User: An asparagine on one of the target's helices stands out for hydrogen-bonding to the backbone of my 66-residue minibinder. The target is a transmembrane protein from Burkholderiales.

Target: MSLRPVVCAWVAGLSALAAACAPSLDWREVRPDEAGLMMLMPCKPEQRTRQLVLVGRPVQMRVLGCTADGTTWGLSTADLADPALVGPALAELRAARRLNLDGTETAVKAAQVGGMTPQAQAVRFSLAGKLPDGTSLTDQSLLFAHGTRVFHAAALGGKPSAQELETFFDGLKLQK

Starting binder: MSEKEKEEVKEEEKEAVEEIKEYDPDAAAFVQAFIAQLGFMNEENAKLFRKFLKEILEELKEEAKK

The two are predicted to dock like this:
Amino acid sequence: MSLRPVVCAWVAGLSALAAACAPSLDWREVRPDEAGLMMLMPCKPEQRTRQLVLVGRPVQMRVLGCTADGTTWGLSTADLADPALVGPALAELRAARRLNLDGTETAVKAAQVGGMTPQAQAVRFSLAGKLPDGTSLTDQSLLFAHGTRVFHAAALGGKPSAQELETFFDGLKLQK
Amino acid sequence: MSEKEKEEVKEEEKEAVEEIKEYDPDAAAFVQAFIAQLGFMNEENAKLFRKFLKEILEELKEEAKK
Repeated sequence: MSLRPVVCAWVAGLSALAAACAPSLDWREVRPDEAGLMMLMPCKPEQRTRQLVLVGRPVQMRVLGCTADGTTWGLSTADLADPALVGPALAELRAARRLNLDGTETAVKAAQVGGMTPQAQAVRFSLAGKLPDGTSLTDQSLLFAHGTRVFHAAALGGKPSAQELETFFDGLKLQK
Repeated sequence: MSEKEKEEVKEEEKEAVEEIKEYDPDAAAFVQAFIAQLGFMNEENAKLFRKFLKEILEELKEEAKK
């Protein structure tokens, strides 16, 4: 016991230096094709494109995602080609997320993404929900638009730190 | 979609996850996260996503034969 405080201070100092020199997760820049977005992902994402129905029409939804330390980090994006459909599409995506997770929204605020198109339906929200197997979890979601394209960025489940959430959501940047 | 149809879709998703879990528990965890992303939005999208789940399960079954 008496030697632990001194040894812990030196070990803690060395551990702090090692932690400062190495990332806790492997954050990398990712640019979804033709979306005009740069984002940070803590793992190598898989990317899939699926046709979905959004606002009553077929759209090509590009989905990126990866799971690290129990959290799934994801982005979905589609071009609506019609600016009048952007608001309704964002609202539909918000409602679908709640339905998919059988969830209750617990916090909502306006979205803030550099370069985003002003849109009343662009929001950041938290959702208390559950997976199909009944496991309870928290979803952190961000819905926003750029031109006629909509985006849904999310951190699902696990216990991501405030810094990890900040890196992911504040690292979203739209390009001209 | 009726409430009964919604419950049927969710039960099918749960059954698929449980079957995937028997082959690969890490894959099952990942699939549940994808259900939250792409899953039930409307009847048409639910059908498309159920097909996707079956494809994943078949891939896992083929890997198990190796």

How are the mutants judged?

Expert: Each is compared with the baseline, the best design so far. All structures and binding effects here are computed, not measured.

User: In binder helix 2, A36 rests on target L101, and its backbone hydrogen-bonds to target R97 and that asparagine, N100. What does A36->E do?

Expert: Predicted binding is reduced, so A36 stays. The mutant cannot be placed reliably on the target; glutamate may be too large or too charged to sit against the leucine.

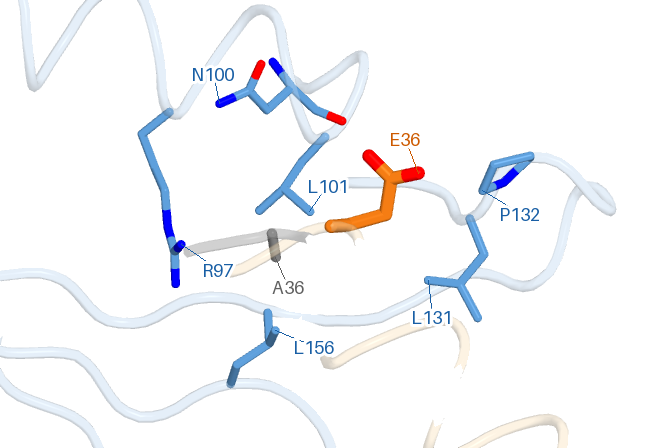
A36->E, with the old side chain gray, the new one orange, and target residues including R97, N100 and L101 blue. Dashes in these pictures mark polar contacts in a single prediction; the description keeps to bonds found in a majority of the models.

User: Binder K14, in helix 1, touches target P132. What about K14->F?

Expert: It is predicted to be harmless but no better, and is not kept. The ring reaches target P132 and D133, while binder Q32 and I35 leave P132, so gains and losses may cancel.

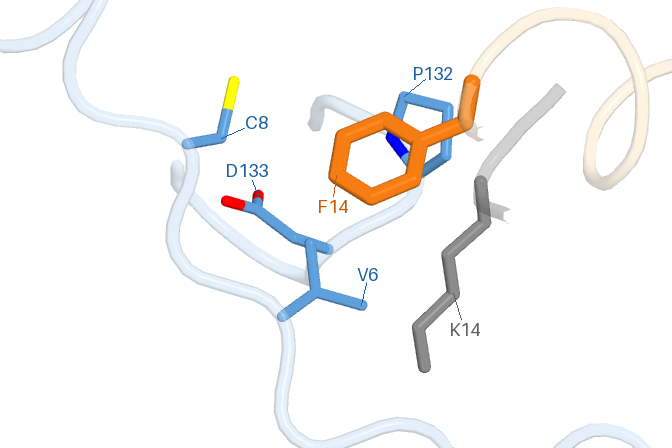
K14->F with target P132 and D133.

User: Binder Q32, in helix 2, lies against target L131, P132 and D133, hydrogen-bonding to D133's side chain and backbone. And Q32->M?

Expert: Predicted binding is essentially unchanged, and Q32 stays. Methionine holds only target L131; the contacts don't explain why losing the hydrogen bonds costs so little.

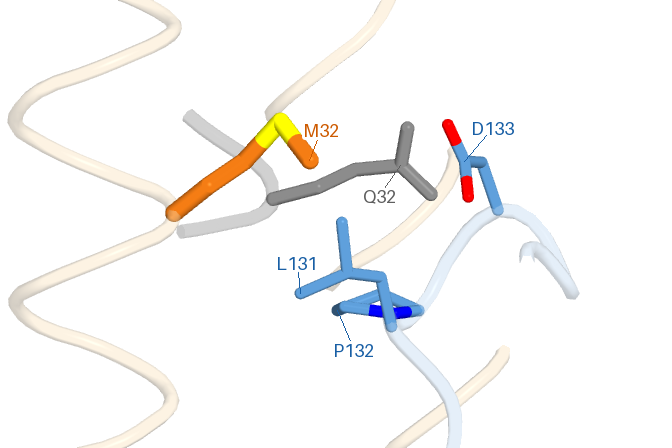
Q32->M with target L131, P132 and D133.

User: Next door, binder A33 touches target T72. What happens with A33->F?

Expert: This mutation is predicted to stabilize the complex and enters the baseline. The ring meets V63, T72, W73, G74, A154 and L156 on the target's strands. Glycine has no side chain, so G74 probably leaves a hydrophobic hollow that alanine cannot fill.

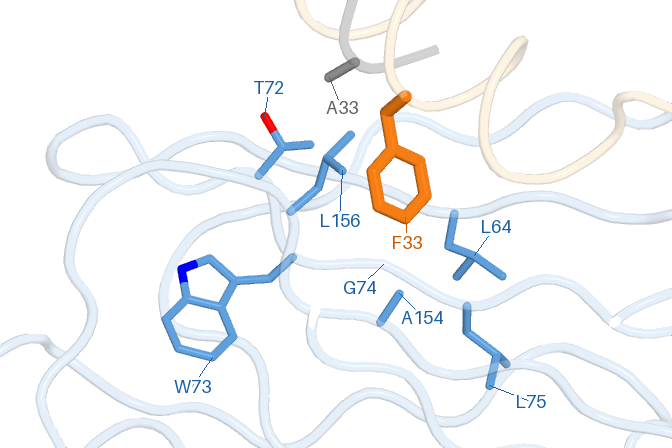
A33->F with target T72, G74, A154 and L156.

User: With binder F33 on those strands and Q32 bonded to target D133, how does Q32->K + F33->N fare?

Expert: The pair is predicted to impair binding and is dropped. No dependable bound arrangement emerges. Losing the ring is a plausible cause, but the two effects cannot be separated.

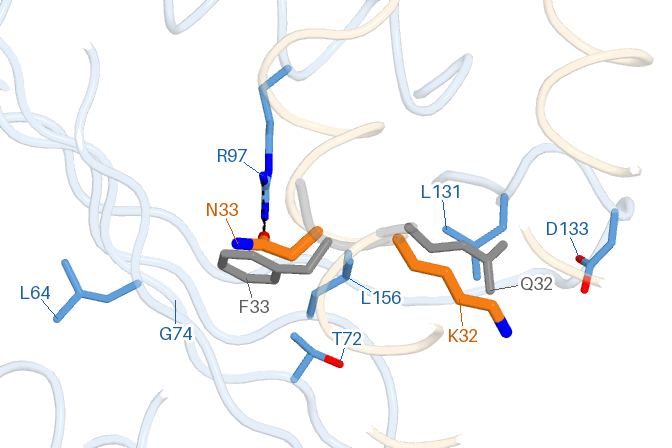
Q32->K + F33->N with target T72, G74, L131 and D133.

User: Binder L38, in helix 2, contacts target L52, M61 and V63. What of L38->M?

Expert: Predicted binding is improved, and M38 is carried forward. It touches target L52, L54 and M61, while binder Q37 gains a hydrogen bond to target H152. A flexible side chain may fit this nonpolar patch better than a branched one.

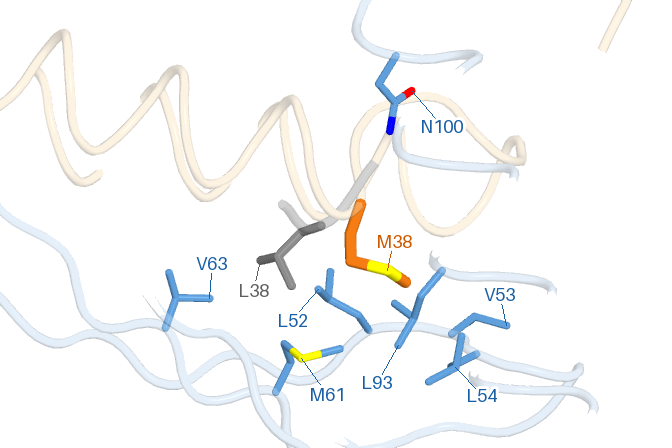
L38->M with target L52, L54, M61 and V63.

User: Binder loop residue N42 grazes target V53, and E59 in helix 3 forms a salt bridge with target R48. What about N42->Q + E59->Y?

Expert: Together they are predicted to be harmful, so neither is kept. Q42 hydrogen-bonds to target E92, but Y59 finds no lasting partner. The lost salt bridge may matter, though either mutation could be responsible.

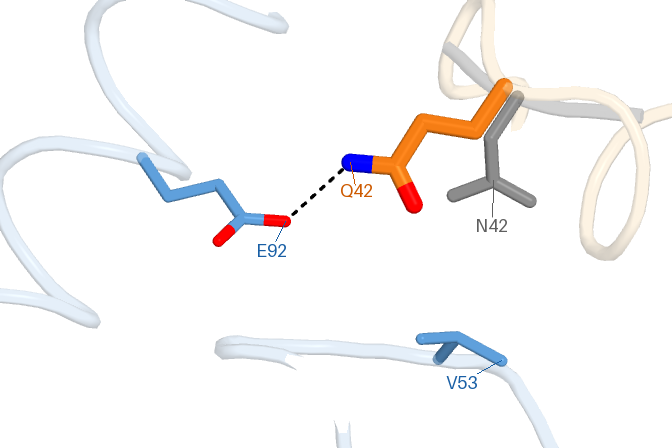
N42->Q with target V53 and E92.

User: Binder A29, in helix 2, sits against target T67. And A29->D?

Expert: It is predicted to be helpful and joins the baseline. Aspartate still touches T67, and elsewhere binder K10 gains a hydrogen bond to target N100's backbone. A polar group may suit the threonine, but the local contacts give no clear explanation.

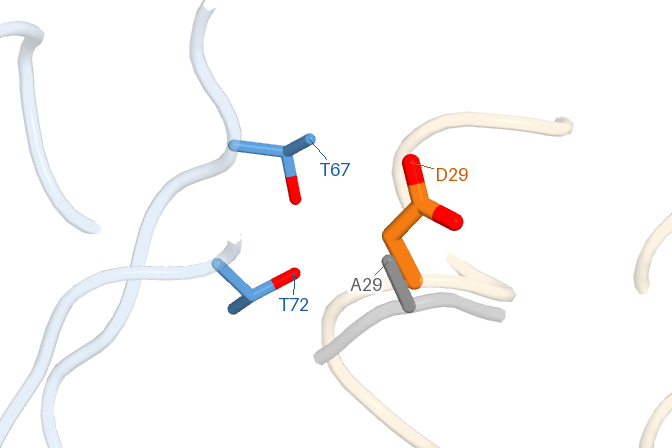
A29->D with target T67 and T72.

User: Binder F33 covers the target patch around V63, G74 and L156. What does F33->Y do?

Expert: Predicted binding is greatly reduced, so F33 stays. Tyrosine keeps most of the contacts and even hydrogen-bonds to target G74's backbone, but binder A36 loses its bond to target R97. Burying a hydroxyl in this snug spot probably costs more than the new bond returns.

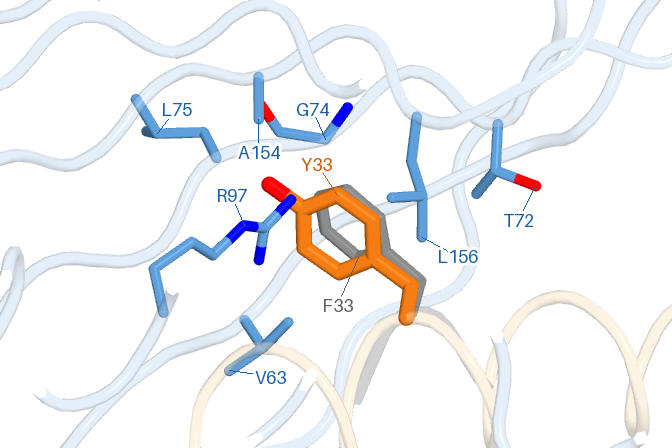
F33->Y with target V63, G74, R97 and L156.

User: Binder M38 now lies against target R50, L52, M61 and V63. How about M38->D?

Expert: That is predicted to destabilize the complex, and M38 remains. Aspartate forms a salt bridge with target R50 and keeps L52, but leaves M61 and V63. The charge pair apparently cannot replace the hydrophobic packing.

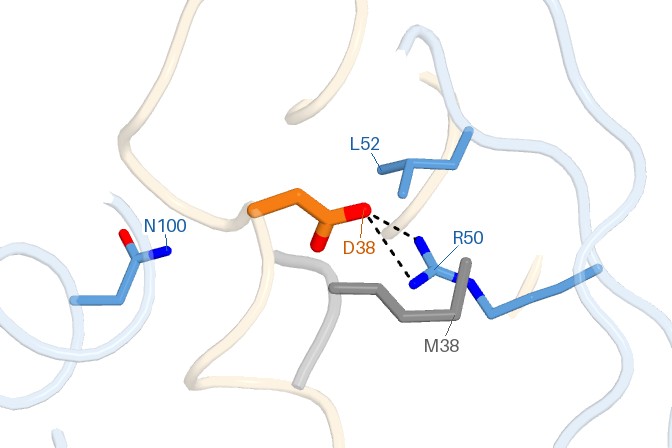
M38->D with target R50, L52 and N100, the old binder overlaid on the new pose.

User: Binder Q32 still hydrogen-bonds to target D133. What does Q32->M do on this baseline?

Expert: Here it is predicted to impair binding and is set aside. Methionine touches target L131 and P132 without bonding to D133, and binder K10 loses its bonds to the backbone of target L99 and N100. The cost of replacing glutamine seems to depend on the surrounding interface.

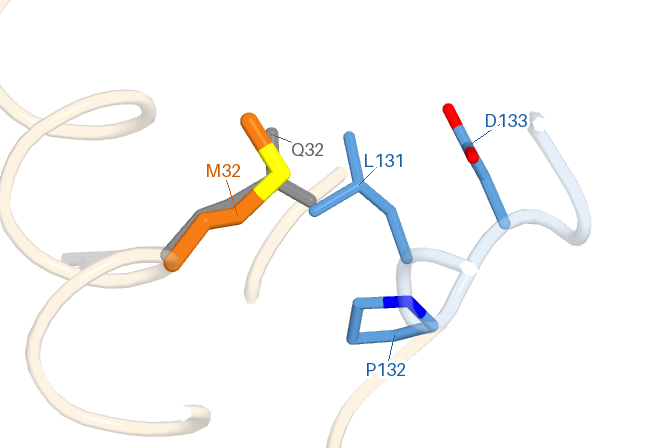
Q32->M beside target L131, P132 and D133.

User: And Q32->Y, replacing the same partner of target D133?

Expert: It is predicted to be very harmful, so Q32 stays. Tyrosine contacts target L131 and P132, and the same hydrogen bonds disappear as with methionine. Its rigid bulk is probably harder to accommodate beside this loop.

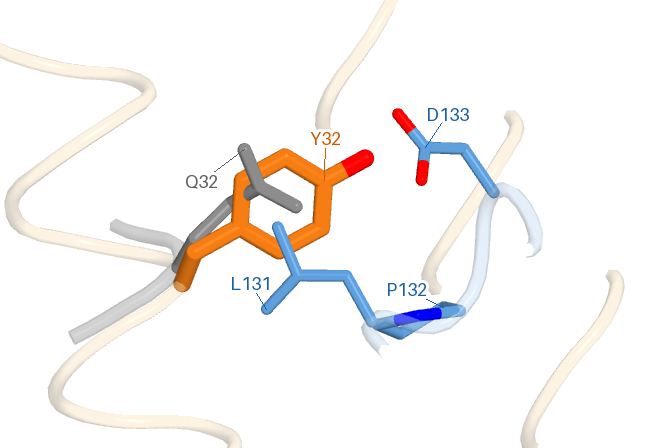
Q32->Y with target L131, P132 and D133.

User: Binder K14 touches target P132 and D133, while E55 in helix 3 makes a salt bridge with target R50. What about K14->N + E55->W?

Expert: Predicted binding is sharply reduced, and the baseline stands. N14 keeps both neighbors, whereas W55 only brushes R50, and binder K21 loses a salt bridge to target D133. Lost charge pairing is a likely cause, though neither mutation is tested alone.

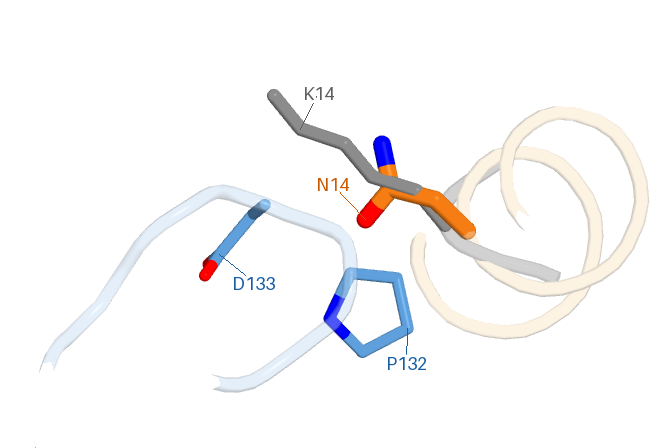
K14->N with target P132 and D133.

User: Binder N42 makes only glancing contact with target V53 and E92. What does N42->L do?

Expert: The mutation is predicted to destabilize the complex and is dropped. Leucine settles against V53, while binder F30 and Q37 lose contact with target Q47 and V63, respectively. Asparagine may suit the loop's shape better, but the contacts don't settle it.

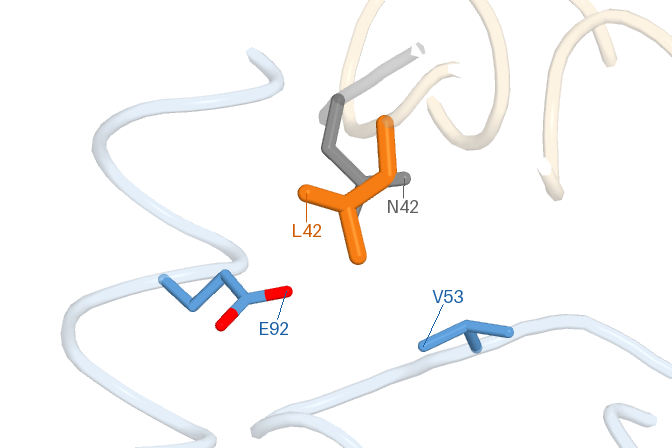
N42->L with target V53 and E92.

User: In binder helix 2, F34 touches target R50 and V63, and I35 touches target P132. How does F34->V + I35->G fare?

Expert: The pair is predicted to improve binding and is kept. V34 only skims target V63, and G35 hardly reaches target N100. However, binder K10 and E13 now meet target P132, and binder D29 hydrogen-bonds to target T67. Smaller side chains may let the binder reseat, though neither mutation can be credited alone.

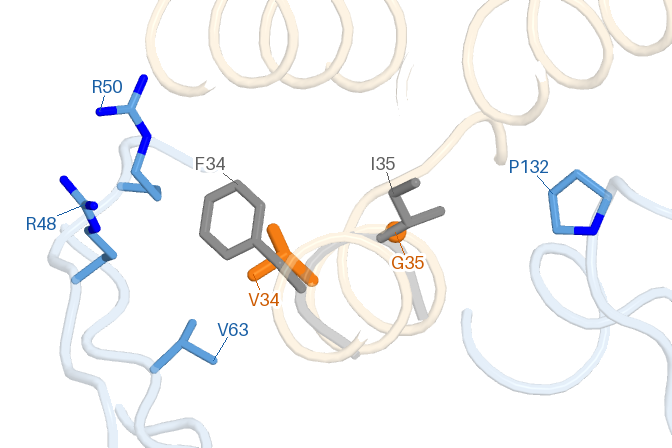
F34->V + I35->G with target R48, R50, V63 and P132.

User: Which design is best overall?

Expert: The one carrying A29->D + A33->F + F34->V + I35->G + L38->M. Its predicted binding is greatly improved over the start, and its interface is modelled with confidence.

Final binder: MSEKEKEEVKEEEKEAVEEIKEYDPDAADFVQFVGAQMGFMNEENAKLFRKFLKEILEELKEEAKK

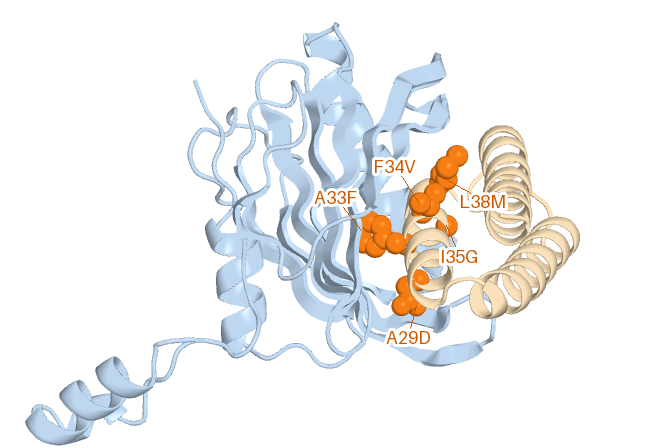
The final complex, with the target pale blue, the binder pale orange, and side chains that differ from the start as orange spheres.

User: So what does this target want from a binder?

Expert: The predictions favor an interface built on binder helix 2: phenylalanine at 33 over target G74, methionine at 38 against target L52, and aspartate at 29 beside target T67. They also favor alanine at 36, whose backbone bonds to target N100, and smaller residues at 34 and 35 taken together. Glutamine is preferred at 32, although its bonds to target D133 are absent from the final model.

Outside that helix, they favor keeping binder N42 and, less certainly, E55 and E59 opposite target R50 and R48, since those glutamates change only in double mutants. They disfavor acidic residues at binder positions 36 and 38, and especially tyrosine at 32 or 33.